Nanobody design against the SUKH-4 immunity protein of Actinocatenispora thailandica

Target sequence: MFLANEGLPEQDLLVEYCDWQNVSSIDIGSNSFLSIGNAGDEILGIDTTTARVVAISRIDADIAYIASSVITFAALLEAFTRRYPFLPDKSGPDGFVHAADEFKSELQRIDASALSEDPGFWNDLLMDISIGDYCE

Starting nanobody: EVQLQASGGGLVQAGGSLRLSCAASRSTFSVNLTGWYRQAPGKQRELVASIVLAVLTYYPDSVKGRFAISRDNAENTVYLQMNSLKPEDTAVYYCNTINYDGEQFWGQGTQVTVSS

Computed backbone of the complex, before any changes:
């Protein structure tokens, strides 16, 4: 459920939101985006015509797809938060690969297009999980 | 199954105001984004306002400060308040919505004519 001031899950590992009063717009070519925070060093944006969620490079304005809608974005973040920290179920590096694969399956169920870009936002995160970077 | 009904168009003198409405046919209408577009003869359709999460609004420079989009969740209706209207605002106005699963719906257009 999305209300005016509580529509998105709190998150400080993957994304940081700006104050709602500081939301601004950014034009890239013929497309416009609402800037709502940061995804790492990139701008977290919402497409004003499709409601797709993207990351926008501050260096070259390249656009990386994150989610098909604000609701699917919230569900993807919730799935990450529920699974974090990503611990192996068995010893050795294969345990982290298994944890990443299970998360990958859930991402695909939530938003079939989330993994459409490789490299991409979720595929890069899955790689980092598979090598143990999100076990703490 | 969801039908949008845009209304409120008409003839108005320059400097006047109009309020357009975009109502869904069912009260359980779940909307992620509502957009208002306009199209004048011989021109491409252009976005004039968007509202996301009932609070995040966008306006292009051509209408910023004159148009205001708002959503009434109790009536499941989105409004476009148009003030200080100019002859160049003359167009057919359309609303669209994108629901929570990404499906897009368009309403029928409503004619706005601004006389000088």
């Amino acid at each position: 459920m999305f209300l005016a001031n509580e529509g998105l899950p709190e998150q400080d590992l993957l994304v940081e939101y700006c104050d709602w009063q500081n939301v601004s717009s950014i034009d890239i070519g013929s497309n416009s985006f609402l800037s709502i925070g940061n995804a790492g060093d990139e701008i977290l944006g919402i497409d004003t015509t499709t409601a797709r969620v993207v990351a926008i490079s501050r260096i070259d304005a390249d656009i990386a797809y994150i989610a098909s809608s604000v609701i699917t974005f919230a569900a993807l973040l919730e799935a990450f938060t529920r699974r974090y920290p990503f611990l192996p179920d068995k010893s050795g590096p294969d345990g982290f690969v298994h944890a990443a694969d299970e998360f990958k399956s859930e991402l695909q169920r939530i938003d079939a297009s989330a993994l459409s870009e490789d490299p991409g936002f979720w595929n890069d995160l899955l790689m980092d999980i598979s090598i143990g970077d999100y076990c703490e | 199954e969801v039908q949008l009904q845009a209304s409120g168009g008409g003839l108005v003198q320059a400097g006047g105001s109009l309020r357009l409405s975009c109502a869904a046919s069912r009260s359980t209408f779940s909307v992620n984004l509502t957009g208002w577009y306009r199209q004048a003869p011989g021109k491409q359709r252009e976005l004039v306002a968007s509202i996301v999460l009932a609070v995040l609004t966008y306006y292009p420079d051509s209408v910023k400060g004159r148009f205001a989009i708002s959503r009434d969740n109790a009536e499941n209706t989105v409004y476009l308040q148009m003030n200080s209207l100019k002859p160049e605002d003359t167009a057919v106005y359309y609303c669209n919505t994108i629901n929570y699963d990404g499906e897009q719906f368009w309403g029928q257009g409503t004619q706005v004519t601004v006389s000088s």

The site combines helical target residues (F2, L3, E6, V70 to T72), strand residues (S25, S32, L34, I46, A51) and loops (V23, T48 to T50, S69). The starting nanobody reaches it through L33 in CDR1, S50, L53, L56 and Y58 in CDR2, and I98 and Y100 in CDR3. Numbering is sequential along each chain rather than by an antibody scheme. All structures and binding effects here are computed, not measured.

Step 1 is I98->V, at a CDR3 residue that rests against target T50. The variant is predicted to bind more tightly and becomes the current lead. Valine keeps that contact, and the nanobody's framework L47 now meets target T48. Losing a methyl group may let the nanobody settle closer to this threonine loop.

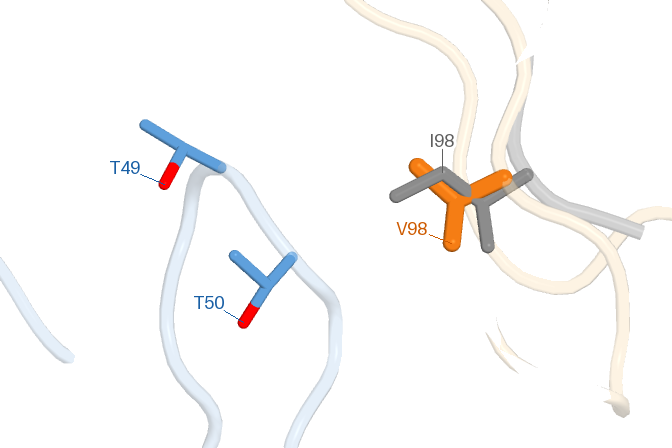
I98->V beside target T49 and T50, with the old side chain gray, the new one orange and target residues blue. These views use one predicted model apiece and draw its polar contacts as dashes; a bond that most other predictions lack is treated as absent in the text.

Step 2 makes S50->F + L53->D + Y58->W in CDR2. S50 hydrogen-bonds to the backbone of target T48, and L53 touches target L8 and V70. Y58 lies across target S25, S32, L34 and T48, hydrogen-bonding to S32. Predicted binding is far worse, with no reliable placement on the target. A lost hydrogen bond, larger rings and a charge at a nonpolar contact could each contribute.

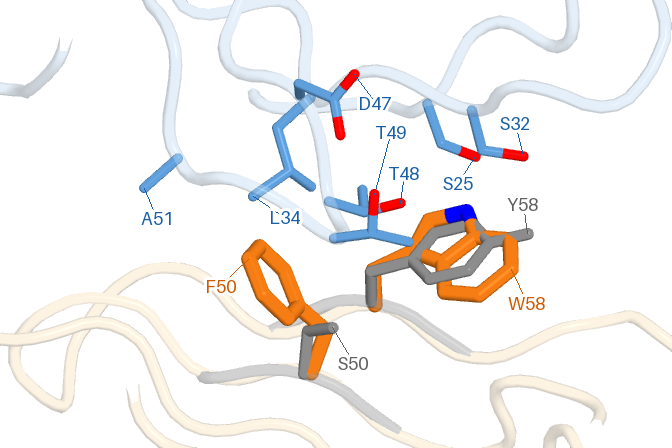
Y58->W and S50->F, overlaid on the earlier pose, near target S25, S32, L34 and T48.

Step 3 combines N32->Y + V98->I + Y100->E + D101->F. In the lead, N32 of CDR1 grazes target A51 and S69, V98 meets target T50, Y100 meets target I71, and D101 has no steady partner. The set is predicted to destabilize the complex severely, leaving its geometry uncertain. It undoes the gain at 98 and adds rings at 32 and 101, but the effects cannot be separated.

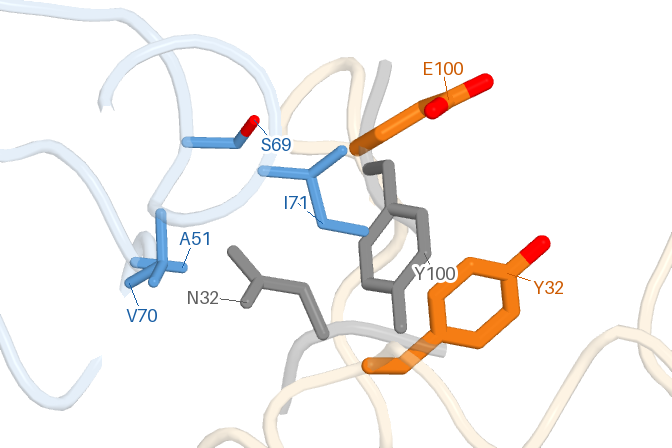
Y100->E and N32->Y near target A51, S69, V70 and I71.

In step 4 the substitutions are V52->M + L56->F + Y58->T + Y100->T. V52 brushes target I46 and V70, L56 touches target L3 and V23, Y58 covers the patch around target L34, and Y100 meets target I71. This variant is predicted to bind much more weakly and has no well-defined pose. Threonine probably covers too little of the surface under Y58, while the larger residues at 52 and 56 may fit poorly.

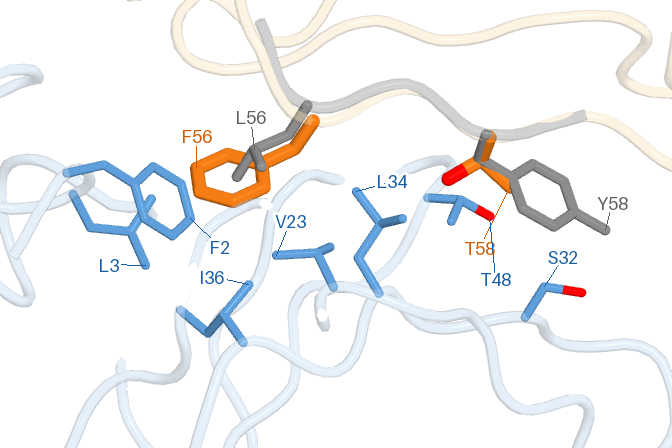
L56->F and Y58->T, overlaid on the earlier pose, near target L3, V23, S32 and L34.

Step 5 tries L53->V + L56->N + T57->L. L53 sits against target L8 and V70, L56 against target L3 and V23, and T57 only skims target L34. The nanobody is predicted to bind far worse, and no dependable complex emerges. Shortening one leucine and making the other polar plausibly weakens CDR2's hydrophobic contact.

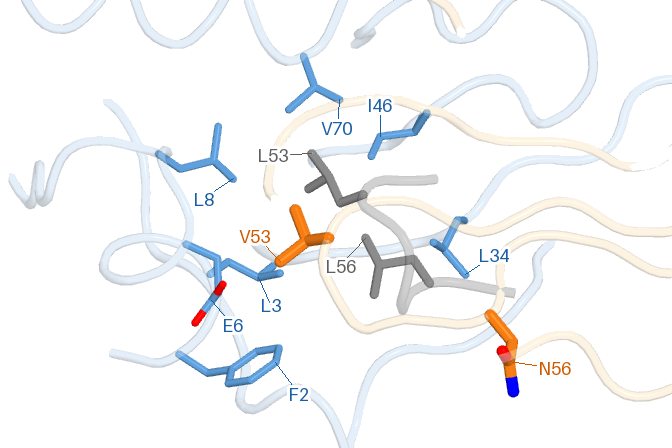
L53->V and L56->N near target L3, L8, L34 and V70.

Step 6 brings N32->E + V52->I + Y100->E. N32 makes light contact with target A51 and S69, V52 does so with target I46 and V70, and Y100 lies against target I71. Together they are predicted to stabilize the complex, and this becomes the current lead. E32 nestles against target S69, V70 and I71, hydrogen-bonding to S69 and to the backbone of V70 and I71. I52 meets target I46 more fully, and E100 keeps the I71 contact while its own backbone hydrogen-bonds to target S69.

Target V70 and I71 begin a helix, where exposed backbone NH groups suit a carboxylate. That makes E32 an attractive explanation, though no substitution is isolated. Y100->E also appeared in step 3, so a losing set can contain a usable member.

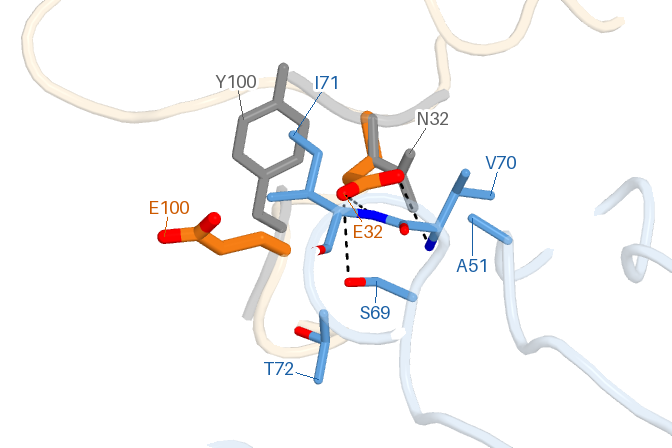
N32->E and Y100->E beside target A51, S69, V70, I71 and T72.

Step 7 is L33->S + V55->W + Q104->H. L33 leans on target T48, T49 and A51, V55 on target F2 and E6, and Q104 grazes target T49 and T50. Much weaker binding is predicted, without a trustworthy pose. Serine gives up leucine's nonpolar surface, and tryptophan may be too large beside the target's first helix.

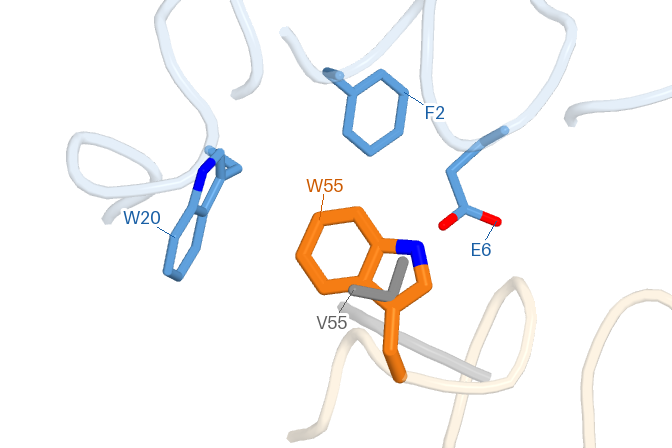
V55->W near target F2, E6 and W20.

Step 8 makes the single substitution V55->S, at the CDR2 residue touching target F2 and E6. It is predicted to destabilize the complex greatly. Serine finds no steady partner and the pose shifts. The nanobody's I52, L56 and Y58 pick up target L34, I36 and V23 respectively, but its L33 loses target T49 and A51, and its S50 loses the hydrogen bond to target T48. The valine's small nonpolar contact seems to hold the wider interface in register.

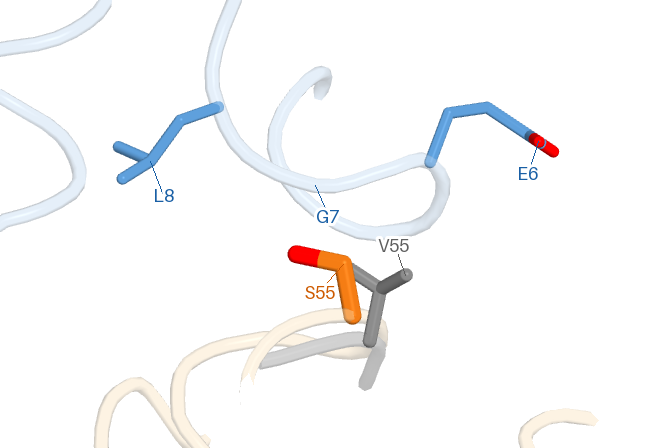
V55->S, with the earlier nanobody overlaid on the new pose, near target E6, G7 and L8.

Step 9 joins V31->A + A54->K + Y58->F + Q104->E. V31 and A54 have no steady target contact, Y58 covers the L34 patch and hydrogen-bonds to target S32, and Q104 skims target T49 and T50. The result is predicted to bind better and takes over as the current lead. F58 keeps the ring contacts without the hydrogen bond, so the hydroxyl appears dispensable. K54 just reaches target E6, perhaps with some charge attraction, while A31 and E104 have no steady partners. The nanobody's L33 trades target T48 for T50, and its L56 trades target V23 for F2. These modest changes do not show which substitution helps.

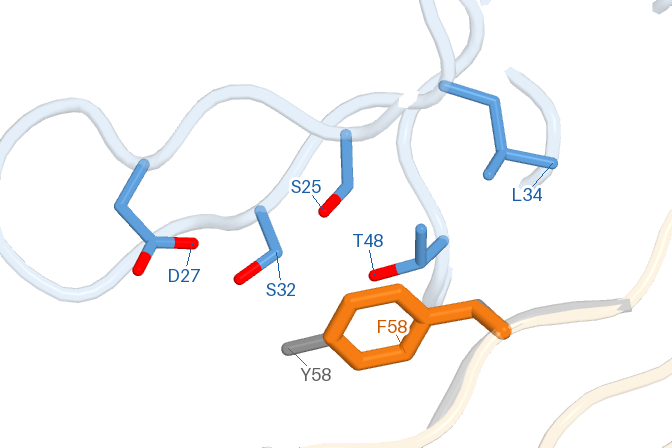
Y58->F beside target S25, D27, S32, L34 and T48.

Step 10 tests E100->L alone. E100 touches target I71 and hydrogen-bonds through its backbone to target S69. With leucine, the nanobody is predicted to bind more weakly. The I71 contact survives but the hydrogen bond does not. Since any residue here has the same backbone groups, the side chain probably acts by influencing how CDR3 sits.

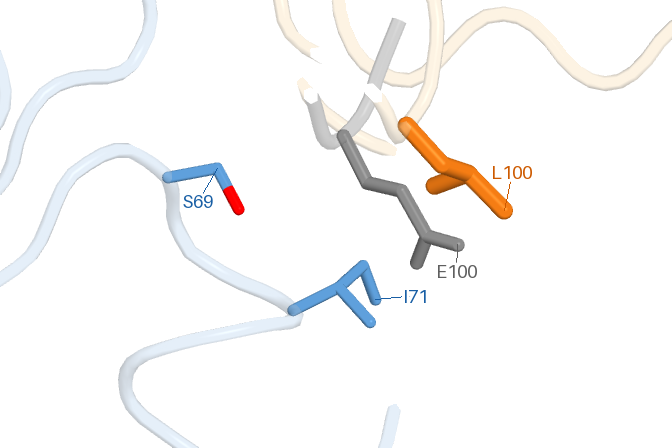
E100->L beside target S69 and I71.

Step 11 applies E32->M + K54->N + V55->Y + F58->Y. E32 hydrogen-bonds to target S69 through I71, K54 brushes target E6, V55 meets target F2 and E6, and F58 covers the L34 patch. The prediction is for far worse binding, with the nanobody's position unresolved. Methionine cannot replace the carboxylate's hydrogen bonds, and tyrosine may crowd position 55. Y58 served in earlier leads and is a less likely cause.

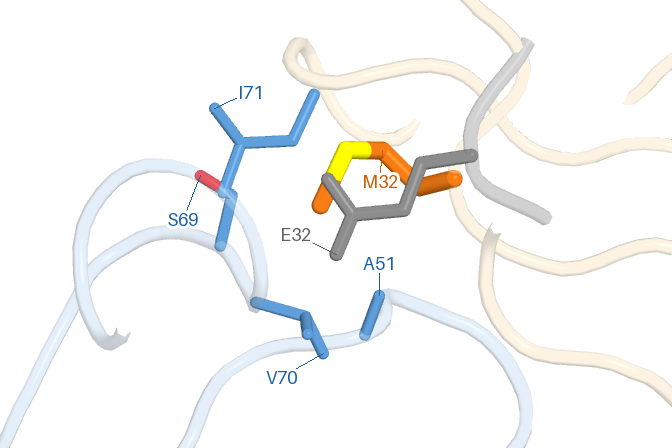
E32->M near target A51, S69, V70 and I71.

Step 12 consists of E32->K + T57->N + F58->L + V98->I. E32 caps the helix at target V70, T57 skims target L34, F58 lies over the same strand, and V98 now only grazes target T49 and T50. These are predicted to destabilize the complex sharply, and no settled pose is found. Lysine is a poor partner for backbone NH groups, and leucine lacks the flat face of F58.

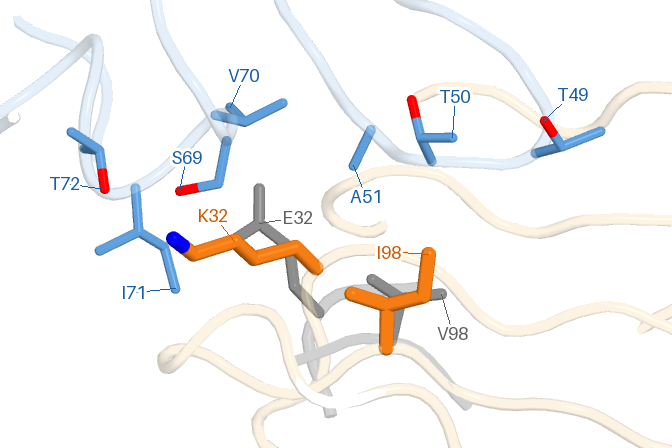
E32->K and V98->I, overlaid on the earlier pose, near target T49, T50 and S69 to I71.

For step 13 the set is E32->V + S50->N + F58->Q + V98->S. E32 bonds to target S69 through I71, S50 bonds to the backbone of target T48, F58 covers the L34 patch, and V98 lightly meets target T49 and T50. The variant is predicted to bind far more weakly and cannot be placed reliably. Valine offers no side-chain hydrogen bonds and glutamine no ring, so separate parts of the interface probably suffer together.

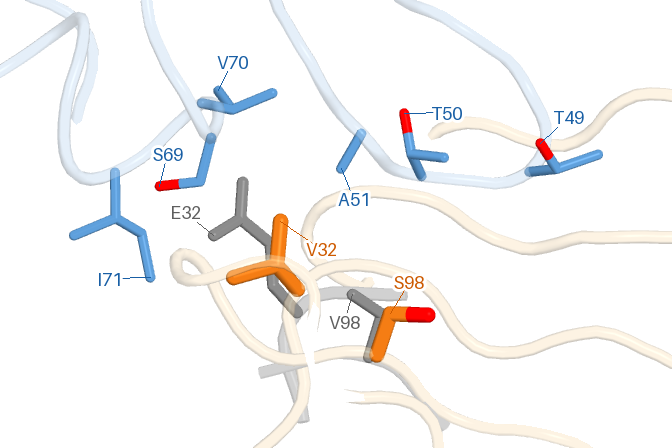
E32->V and V98->S, overlaid on the earlier pose, near target T49, T50 and S69 to I71.

Step 14 makes I52->K + L56->G + F58->S in CDR2. I52 contacts target I46, L56 target F2 and L3, and F58 target S25, S32, L34 and T48. Binding is predicted to be much worse, with no clear arrangement of the chains. The likely cost is stripping away hydrophobic surface while bringing a charge up to target I46.

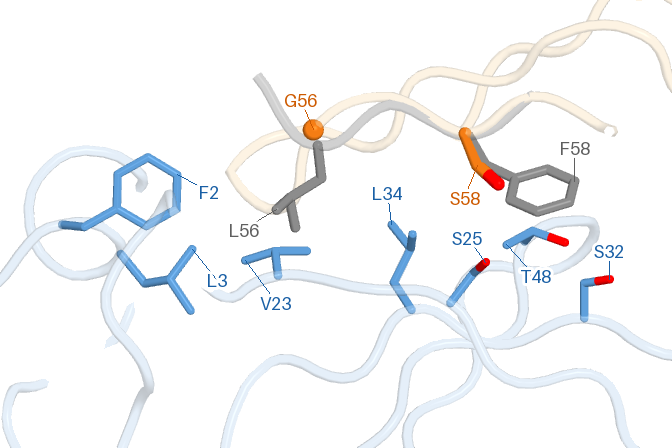
F58->S and L56->G, overlaid on the earlier pose, near target F2, L3, S32 and L34.

Step 15 combines E32->N + F58->Y + V98->E + E100->A. E32 and E100 both engage target S69 and I71, F58 covers the L34 patch, and V98 skims target T49 and T50. A large destabilization is predicted, and the pose is uncertain. N32 and Y58 both occurred in earlier leads, so suspicion falls on the charge at 98, the short side chain at 100, or removing both glutamates together.

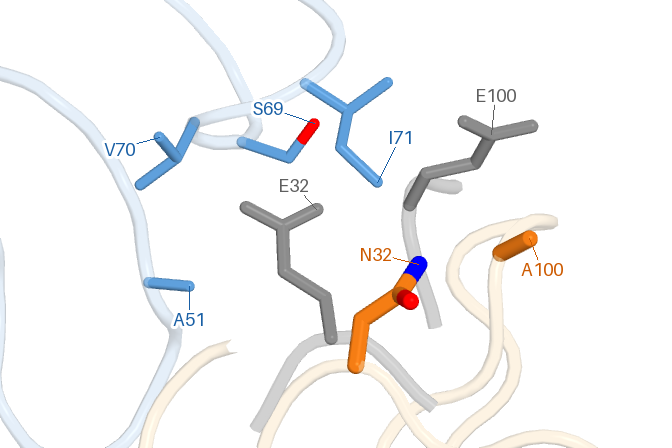
E32->N and E100->A, overlaid on the earlier pose, near target A51 and S69 to I71.

Step 16 is E32->D + L53->G + T57->I. E32 bonds to the start of the target V70 helix, L53 now rests on target I71, and T57 brushes target L34. This design is predicted to bind far worse, with no convincing docked position. Aspartate keeps the charge but may fall short of the helix, though losing the leucine side chain could matter as much.

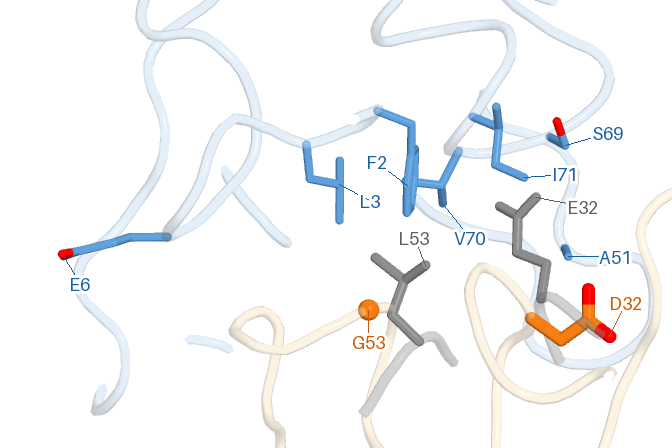
E32->D and L53->G near target F2, L3 and S69 to I71.

Step 17 introduces E32->Y + K54->G + V55->D. E32 engages target A51 and S69 through I71, K54 grazes target E6, and V55 touches target F2 and E6. The complex is predicted to be greatly destabilized, and its structure is undetermined. Aspartate would replace a nonpolar contact with a like charge beside target E6, while tyrosine probably cannot cap the helix as glutamate does.

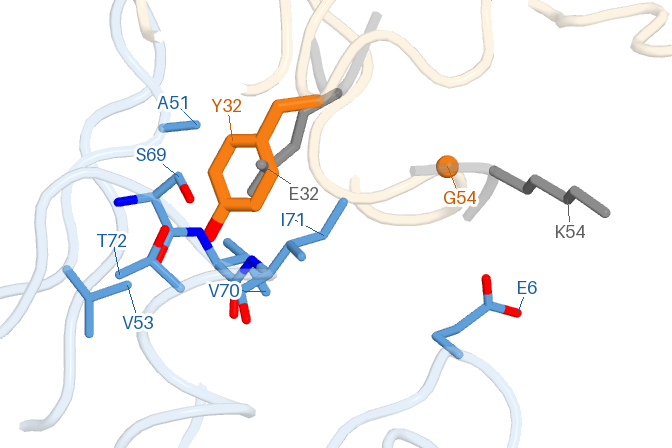
E32->Y and K54->G, overlaid on the earlier pose, near target E6 and S69 to I71.

Step 18 makes E32->M + L56->Y + F58->W + V98->I. E32 bonds to target S69 through I71, L56 meets target F2 and L3, F58 covers the L34 patch, and V98 grazes target T49 and T50. Far weaker binding is predicted, again without a credible pose. The carboxylate is gone, and larger side chains at the other positions may overfill the interface.

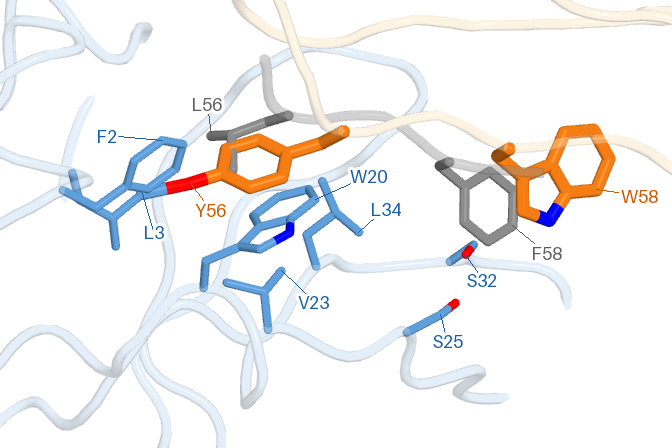
L56->Y and F58->W near target F2, L3, V23, S25, S32 and L34.

The best design is the lead from step 9, carrying V31->A + N32->E + V52->I + A54->K + Y58->F + I98->V + Y100->E + Q104->E. It is predicted to bind far more tightly than the start, and its modelled interface is moderately confident.

Final nanobody: EVQLQASGGGLVQAGGSLRLSCAASRSTFSAELTGWYRQAPGKQRELVASIILKVLTFYPDSVKGRFAISRDNAENTVYLQMNSLKPEDTAVYYCNTVNEDGEEFWGQGTQVTVSS

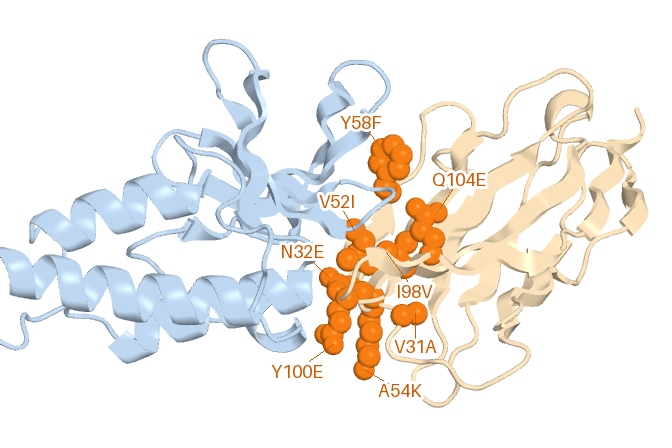
The final complex, with the target pale blue, the nanobody pale orange and side chains that differ from the start as orange spheres.

The predictions favor a nanobody that pairs a polar anchor with closely fitted nonpolar side chains. The anchor is glutamate at nanobody position 32, bonding to target S69 and the backbone of V70 and I71, supported by glutamate rather than leucine at 100. In CDR2, they favor I52 against target I46, L53 against target I71, V55 and L56 against the helix bearing target F2, and phenylalanine at 58 over target S25, S32, L34 and T48. Along target T48 to A51, they favor the nanobody's L33 and L47, the hydrogen bond from its S50, and valine rather than isoleucine at 98.

The changes to avoid are removing the carboxylate at 32, making the CDR2 hydrophobic residues polar or very small, and introducing larger rings at 50, 55, 56 or 58. Only the preferences at 55, 98 and 100 were tested by single substitutions, and the rest are inferred from combined changes and modelled contacts.